# An antibody Fv against an archaeal helix-turn-helix protein

The binder covered a largely basic, helical surface on a putative helix-turn-helix domain protein from Candidatus Methanoperedens nitroreducens. Arginines and a lysine flanked a short hydrophobic loop. Nothing here was measured: every structure and outcome is a prediction.

Target sequence: MNFGQKLRRLREEKGISQQELAKRLGYKSNSYIYDIEKGSFIPTDEKIKRLARALMIPSSRIKDILFESRLESLGIKDANFINMLKNYSRLTKSDKEAIVRVYLEKWKGRIKVFCK

Starting Fv: VH: EVQLQESGPSLVKPSQTLSLTCSVTGDSVTNDAWSWIRKFPGNKLEYMGYISAGGYTYYHPSLKSRISITRDTSKNQYYLQLNSVTTEDTATYYCASLDDGVWGAGTTVTVSS VL: DIVLTQSPATLSVTPGDSVSLSCRASQSISNYLHWYQQKSHESPRLLIKYASTLASGIPSRFSGSGSGTDFTLSINSVETEDFGMYFCQQDLRFPLTFGGGTKLEIK

Predicted starting complex, target first:
Amino acid sequence: MNFGQKLRRLREEKGISQQELAKRLGYKSNSYIYDIEKGSFIPTDEKIKRLARALMIPSSRIKDILFESRLESLGIKDANFINMLKNYSRLTKSDKEAIVRVYLEKWKGRIKVFCK
Amino acid sequence: EVQLQESGPSLVKPSQTLSLTCSVTGDSVTNDAWSWIRKFPGNKLEYMGYISAGGYTYYHPSLKSRISITRDTSKNQYYLQLNSVTTEDTATYYCASLDDGVWGAGTTVTVSS
Amino acid sequence: DIVLTQSPATLSVTPGDSVSLSCRASQSISNYLHWYQQKSHESPRLLIKYASTLASGIPSRFSGSGSGTDFTLSINSVETEDFGMYFCQQDLRFPLTFGGGTKLEIK
């Protein structure tokens, strides 16, 4: 699912209509919500913050589904790998270096053709 | 740096309306969701509600019939009104940034005849 | 409502000791759990957000762990300024709820 579809599902799980969500954000019509859910654009960090509390959730939850949708658009769907990426900044410098080292050793012979 | 300061009466009579003001500095009241939280004697905390950056209000179900949270963007303040108070409403009242976790120092309100 | 149960209610320690404080949720809250410190006559101070993320300006001797229903706040080598009240708060489902608190006091 893309971000708009994931956001729509979250809104529907909360039982909040597009018109009600738009009202909570101070808009007269649902067009802003409709456009986001159709994938016309991705909201900015400031707009994500406003969306989150109009949906009665923390902004980190919307940021997570945005991050997941971006990874899925690149073909990255493994839940354990996605979770590792979400926590990457919490890894030690040594752990980060070890991960990159293993990747480079495994990929070295395969990617030489791509790096020409 | 975001700072919050509560103000209002320290004593309110039963059946009256409790009215508190939170003054916000270091951020706009339109840039966050802003909460009211109270701590009862015995240290139990209750989340009362918030006003969102867009002006949407959420209220705790047990308070919904008598609570109102509003704001004045020109003064950079938001407000709590709690109608028909009883001695059970005696508590320390805090304003807080919901997303940043910054709290005011609190103001103690006693409801007594 | 999601009930948060903190234990112990009081923890008496000597500066330099390492301690762990528990917060247990009545149902899974994933990582939507925050830890606060409140000293006498002060504003509550955010220590840990989302179970394990250290808030800005908080010393590294504080750490958080856990997910789901069981959460731990750890203080490595308690300092004299660390004595006070500690409470957890969940941010998954409204109404937002708080634990009953743990008092960290000097032995």
């Amino acid at each position: 699912m893309n971000f708009g579809q994931k956001l729509r599902r979250l809104r529907e799980e909360k039982g909040i209509s597009q018109q009600e969500l738009a009202k909570r954000l101070g808009y007269k019509s649902n067009s802003y919500i409709y456009d986001i859910e159709k994938g016309s654009f991705i909201p900015t960090d400031e707009k994500i913050k406003r969306l989150a509390r109009a949906l009665m959730i923390p902004s980190s939850r919307i940021k997570d589904i945005l991050f997941e949708s971006r990874l899925e658009s690149l073909g990255i769907k493994d839940a354990n790998f996605i979770n590792m990426l979400k926590n990457y900044s919490r890894l030690t410098k040594s752990d980060k270096e070890a991960i990159v080292r293993v990747y480079l050793e495994k990929w070295k012979g395969r990617i030489k053709v791509f790096c020409k | 740096e975001v700072q919050l300061q509560e103000s209002g009466p320290s004593l309110v009579k039963p059946s009256q309306t409790l009215s508190l003001t939170c003054s916000v500095t270091g951020d706009s009241v339109t840039n966050d969701a802003w909460s009211w939280i109270r701590k009862f004697p015995g240290n139990k905390l209750e989340y009362m509600g918030y006003i969102s950056a867009g002006g949407y209000t959420y209220y705790h179900p047990s308070l919904k019939s008598r609570i109102s949270i509003t704001r004045d963007t020109s003064k950079n303040q938001y407000y709590l009104q709690l109608n028909s108070v009883t001695t059970e409403d005696t508590a320390t009242y805090y304003c807080a940034s919901l997303d940043d976790g910054v709290w005011g120092a609190g103001t103690t309100v006693t409801v007594s005849s | 409502d999601i009930v948060l149960t903190q234990s112990p209610a009081t923890l008496s320690v000597t500066p330099g000791d390492s301690v762990s404080l528990s917060c247990r949720a009545s149902q899974s809250i994933s990582n939507y759990l925050h830890w606060y410190q409140q000293k006498s006559h002060e504003s509550p101070r955010l220590l840990i957000k989302y179970a394990s993320t250290l808030a800005s300006g908080i010393p590294s001797r504080f750490s958080g762990s856990g997910s789901g229903t069981d959460f731990t706040l750890s203080i490595n080598s308690v300092e004299t300024e660390d004595f006070g009240m500690y409470f957890c708060q969940q941010d998954l489902r409204f109404p937002l709820t708080f634990g009953g608190g743990t008092k960290l006091e000097i032995k």

Numbering is sequential along each chain. Binder residues are marked heavy or light, and unmarked residues belong to the target.

At the start, R53 lay against heavy A33, heavy Y50 and heavy L98 and formed salt bridges with heavy D99 and light D91. M56, in the loop, met heavy Y56, heavy Y58 and light F94. Each trial mutated the best design so far, called the parent.

## Trial 1: heavy N31S, Y56F, L98G and light D91A

Heavy N31 grazed K49 and R50, heavy Y56 rested on R24 and M56, heavy L98 touched R53, and light D91 paired with R53 beside P58. Together, the four mutations gave a far worse predicted binder.

No reliable pose emerged. Removing a salt bridge and a hydrophobic contact from R53 may have been costly, but no single mutation could be blamed.

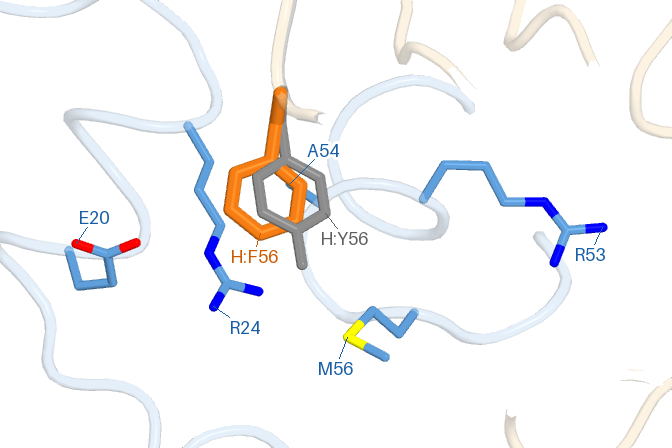
Heavy Y56F overlaid on the parent's pose near R24 and M56, with the old side chain gray, the new one orange and target residues blue. Each close-up shows one of several predicted models, with close polar atoms joined by dashes; the text goes by what most predictions agree on, which may be fewer bonds.

## Trial 2: light F94Y

Light F94, in CDR-L3, packed against M56. In the prediction, adding a hydroxyl appeared to impair binding severely.

The variant could not be placed with confidence. Perhaps this interface had no room or partner for the polar group.

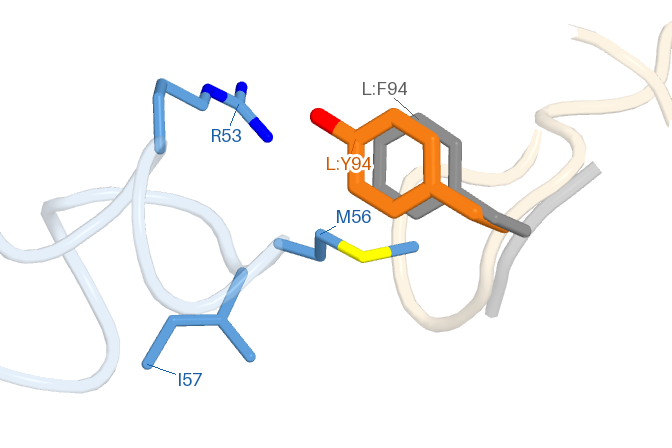
Light F94Y overlaid on the parent's pose near R53, M56 and I57.

## Trial 3: heavy Y56W

Heavy Y56, in CDR-H2, lay against R24 and M56. With the parent as the baseline, tryptophan raised predicted affinity and was carried forward.

The indole kept both partners, although light Y50 lost its hydrogen bond to S60. A broad ring without a hydroxyl probably suited the methionine and the arginine's aliphatic stem.

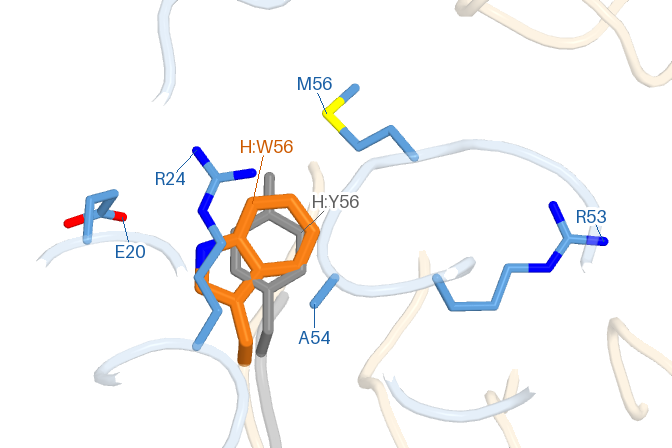
Heavy Y56W among R24, R53, A54 and M56.

## Trial 4: light L92Y

Light L92, in CDR-L3, had no lasting contact with the target. For the tyrosine variant, modelled affinity rose, and it became the parent.

The ring only just reached R61. Aromatic rings pair well with arginine, but so faint a contact hardly explained the gain.

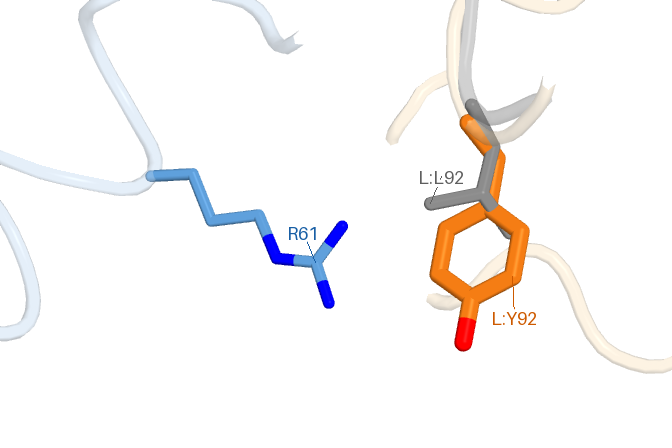
Light L92Y beside R61.

## Trial 5: light F94Y

Light F94, which packed on M56, was mutated again in the updated parent. The predicted effect on binding was a large reduction.

The tyrosine touched M56, I57 and P58, and the pose shifted. R53 gained a salt bridge with heavy D32 and packing from heavy Y50 and heavy S52, but lost heavy L98, while R50 lost heavy T30 and heavy A53. The new contacts apparently did not pay for the rearrangement.

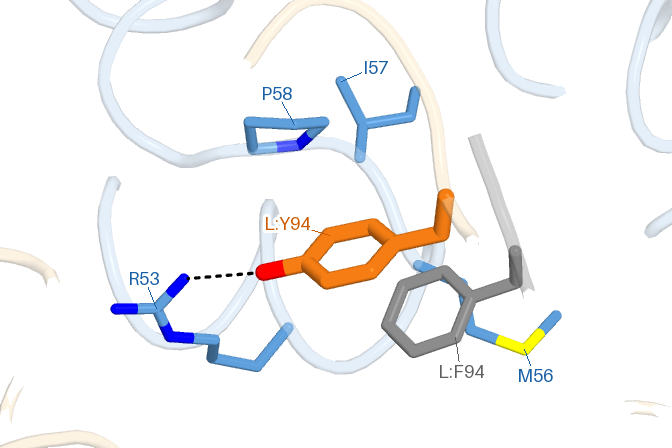
Light F94Y with R53, M56, I57 and P58.

## Trial 6: heavy G54S, W56F, G101D and light F94Y

Heavy G54 brushed R24 and L25, heavy W56 covered R24 and M56, heavy G101 had no steady partner, and light F94 touched M56. With this combination, predicted binding went down.

Heavy S54 hydrogen-bonded to the R24 backbone and touched L25, heavy F56 added R53 and A54, and heavy D101 remained out of contact. Light Y94 lay along the loop and hydrogen-bonded to R53. Heavy T30 let go of R50, heavy L98 of R53 and heavy D99 of K49, which may have outweighed the gains.

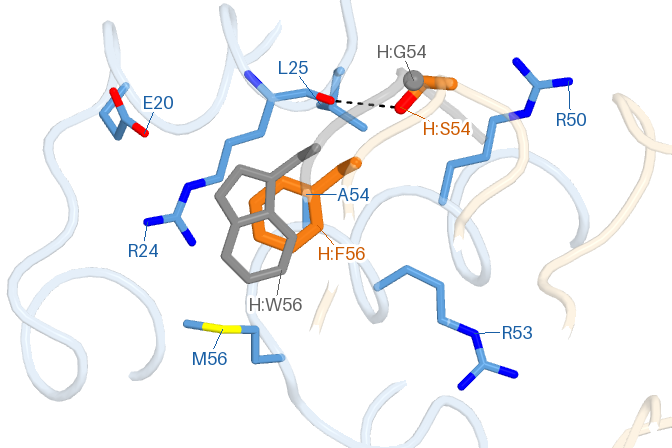
Heavy W56F and G54S near R24, L25, R53 and M56.

## Trial 7: heavy A33Q, Y58L, L98V and light A51R

Heavy A33 and heavy L98 flanked R53, heavy Y58 rested on M56, and light A51 made no steady contact. This set yielded a much poorer modelled binder.

There was no trustworthy pose. Crowding at R53, a lost ring at M56 and added positive charge near a basic surface were all plausible causes.

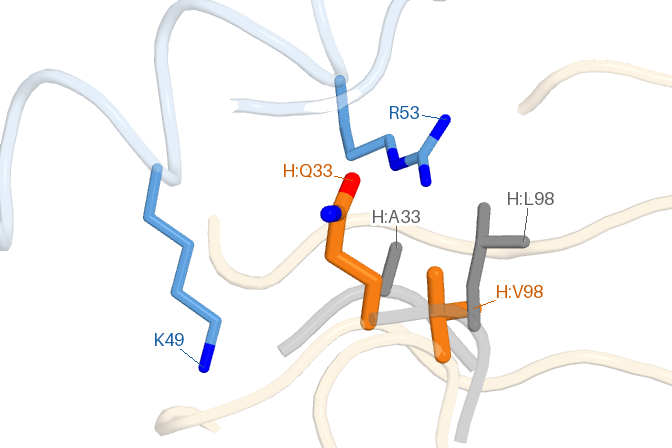
Heavy A33Q and L98V overlaid on the parent's pose near K49 and R53.

## Trial 8: heavy N31W, A33E, D99Q and light F94D

Heavy N31 skimmed E46, K49 and R50, and heavy A33 touched R53. Heavy D99 lay against K49 and formed a salt bridge with R53, while light F94 met M56. These mutations appeared to weaken predicted binding greatly.

Again the pose was unresolved. The set removed a salt bridge and put a carboxylate where a ring had met methionine, and either could have hurt.

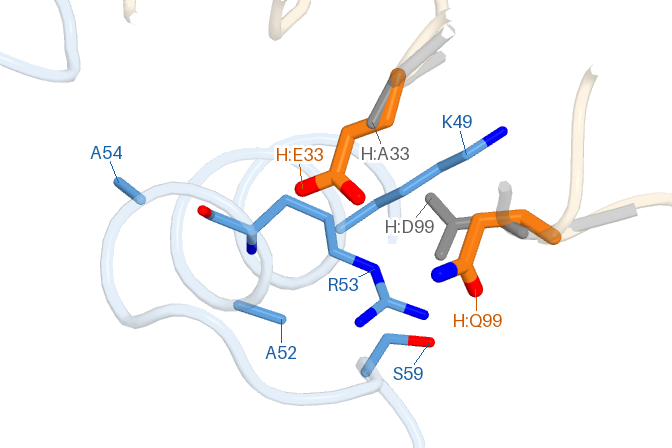
Heavy D99Q and A33E overlaid on the parent's pose near K49 and R53.

## Trial 9: heavy G54T, G101D and light R93Q, F94Y

Heavy G54 barely reached R24 and L25, heavy G101 and light R93 had no steady partners, and light F94 packed on M56. Against the parent, the combination raised computed affinity, and all four mutations were kept.

Heavy T54 hydrogen-bonded to the R24 backbone and packed against L25 and R50. Light Y94 hydrogen-bonded to R53 and covered M56, I57 and P58. Light Q93 grazed P58 and R61, while heavy D101 made no lasting contact. As in trial 5, R53 traded heavy L98 for heavy Y50 and heavy S52, and R50 lost heavy T30 and heavy A53.

Threonine may have compensated at R50, and a less positive binder may have suited this basic surface. Neither idea was tested alone.

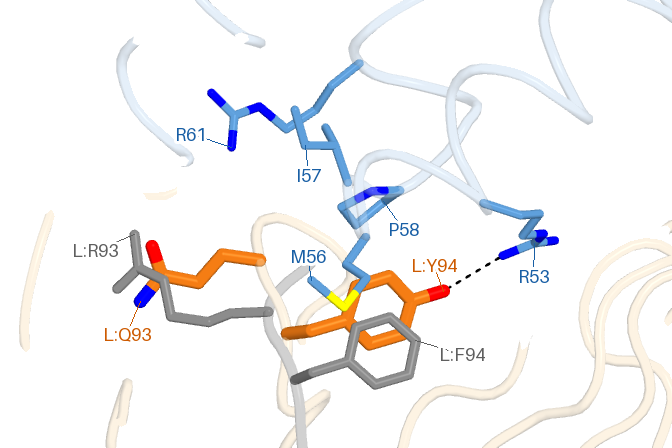
Light F94Y and R93Q with R53, M56, I57, P58 and R61.

## Trial 10: heavy L98G

Heavy L98, in CDR-H3, no longer touched the target consistently. For the glycine variant, predicted affinity fell sharply.

The glycine backbone hydrogen-bonded to R53 and heavy D99 paired with K49, but heavy S52 left R53 and heavy T54 left R50. Leucine may have braced the short CDR loop, which glycine would leave more flexible.

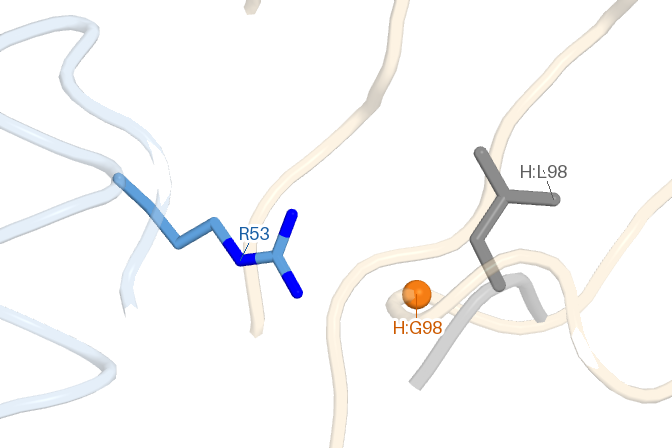
Heavy L98G near R53, with the parent overlaid on the new pose.

## Trial 11: heavy A33Q

Heavy A33, in CDR-H1, presented its methyl group to R53. The computed effect of glutamine on binding was a steep reduction.

Glutamine still touched R53, so the contacts offered no explanation. A tight space seemed likely, consistent with the losses in the sets containing glutamine or glutamate here.

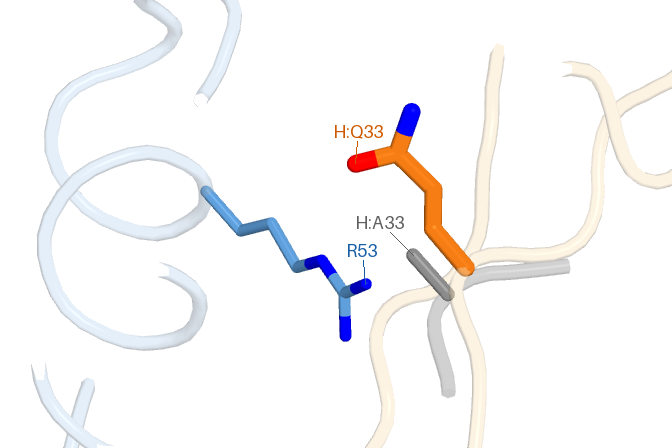
Heavy A33Q against R53.

## Trial 12: light Y94M

Light Y94 hydrogen-bonded to R53 and spanned M56, I57 and P58. With methionine, modelled binding dropped a long way.

Only the M56 contact survived, and heavy T54 lost R50, although light D91 gained P58 and S60. This parent seemed to depend on the tyrosine's ring and hydroxyl, even though introducing it alone had hurt earlier parents.

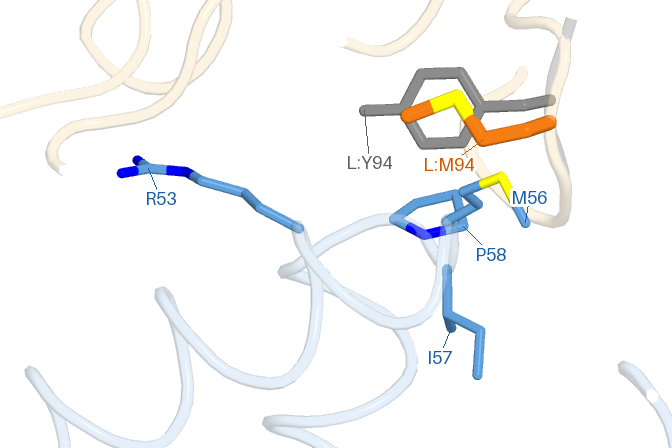
Light Y94M with R53, M56, I57 and P58.

## Trial 13: heavy W56F

Heavy W56 now packed against R24, A54 and M56. Phenylalanine brought essentially no change in predicted binding, and the parent was retained.

The smaller ring held all three partners and added R53, suggesting that a nonpolar aromatic face mattered more than the indole's size.

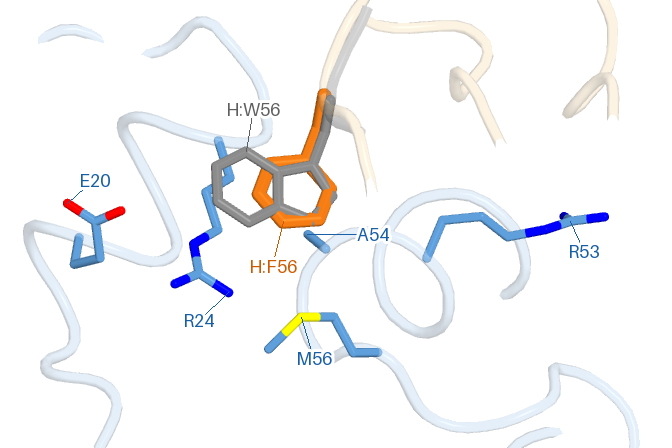
Heavy W56F among R24, R53, A54 and M56.

## Trial 14: light N31D

Light N31, in CDR-L1, had no steady target contact. Aspartate appeared to have no real effect on modelled binding and was not kept.

It sat near the like charge of D64, while light D91 gained a hydrogen bond to S60. The effects may have cancelled, or both may have been small.

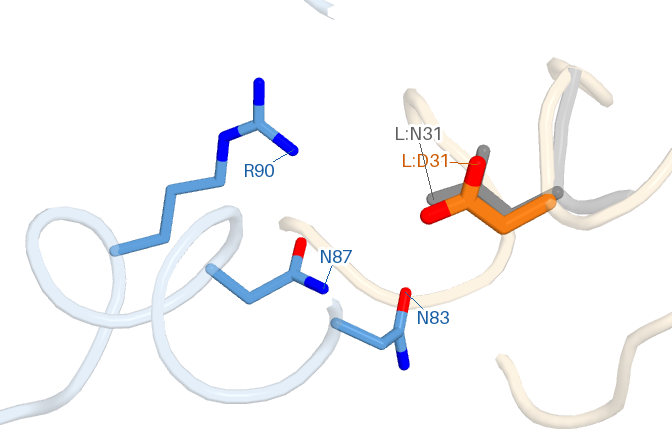
Light N31D with N83, N87 and R90.

## Trial 15: light Y92N

Light Y92 now packed against R61 and made a backbone hydrogen bond to it. Relative to the parent, asparagine lowered predicted affinity.

The hydrogen bond remained, but the packing on R61 vanished. Since tyrosine had also outperformed leucine, its ring was probably what counted.

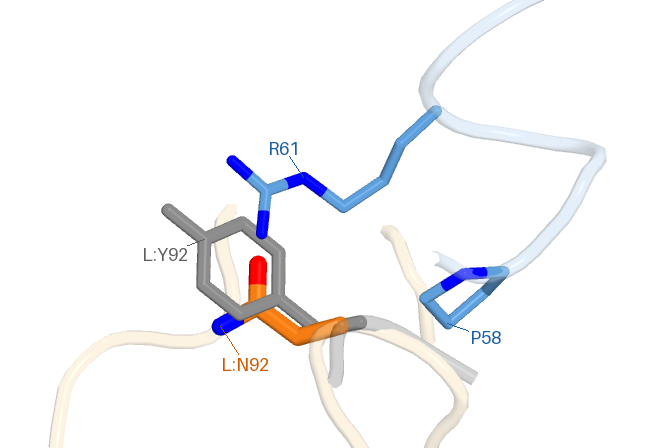
Light Y92N near P58 and R61.

## Trial 16: heavy W56Y

Heavy W56 lay over R24, A54 and M56. On reverting to tyrosine, computed affinity fell steeply.

Tyrosine kept those partners and even hydrogen-bonded to R24, so the contacts did not account for the loss. Because phenylalanine had been tolerated, the hydroxyl was the suspect, perhaps through the cost of shedding water.

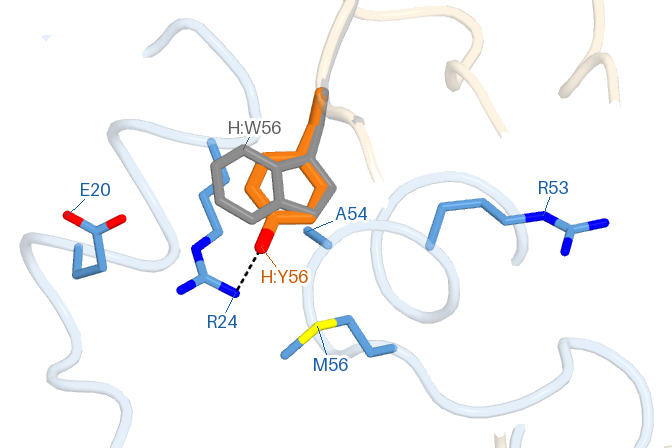
Heavy W56Y among R24, R53, A54 and M56.

## The final design

The best design came from trial 9 and carried heavy G54T, Y56W and G101D with light L92Y, R93Q and F94Y. Its predicted binding was far better than the start's, with moderate confidence in the interface.

Final Fv: VH: EVQLQESGPSLVKPSQTLSLTCSVTGDSVTNDAWSWIRKFPGNKLEYMGYISATGWTYYHPSLKSRISITRDTSKNQYYLQLNSVTTEDTATYYCASLDDDVWGAGTTVTVSS VL: DIVLTQSPATLSVTPGDSVSLSCRASQSISNYLHWYQQKSHESPRLLIKYASTLASGIPSRFSGSGSGTDFTLSINSVETEDFGMYFCQQDYQYPLTFGGGTKLEIK

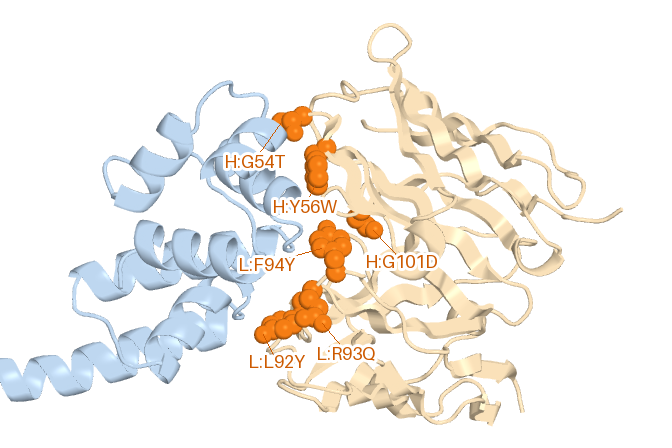
The final complex, with the target pale blue, the binder pale orange and side chains that differ from the start as orange spheres.

## What this target wants

The predictions favored a close fit around R53: a small alanine at heavy 33, packing from heavy Y50 and heavy S52, and a salt bridge from heavy D99. Around M56 they favored aromatics, with tryptophan or phenylalanine at heavy 56, alongside heavy Y58 and light Y94. That last tyrosine paid off only in the company of heavy T54, heavy D101 and light Q93.

At the edges, heavy T54 held R24, L25 and R50, and R61 preferred a ring at light 92. Light Y32, light Y50 and light T53 covered S60, D64 and R90, though none was varied.

The predictions argued against bulk at heavy 33, tyrosine at heavy 56, glycine at heavy 98 and losing the rings at light 92 or light 94. An extra hydrogen bond alone was no guarantee of better modelled binding.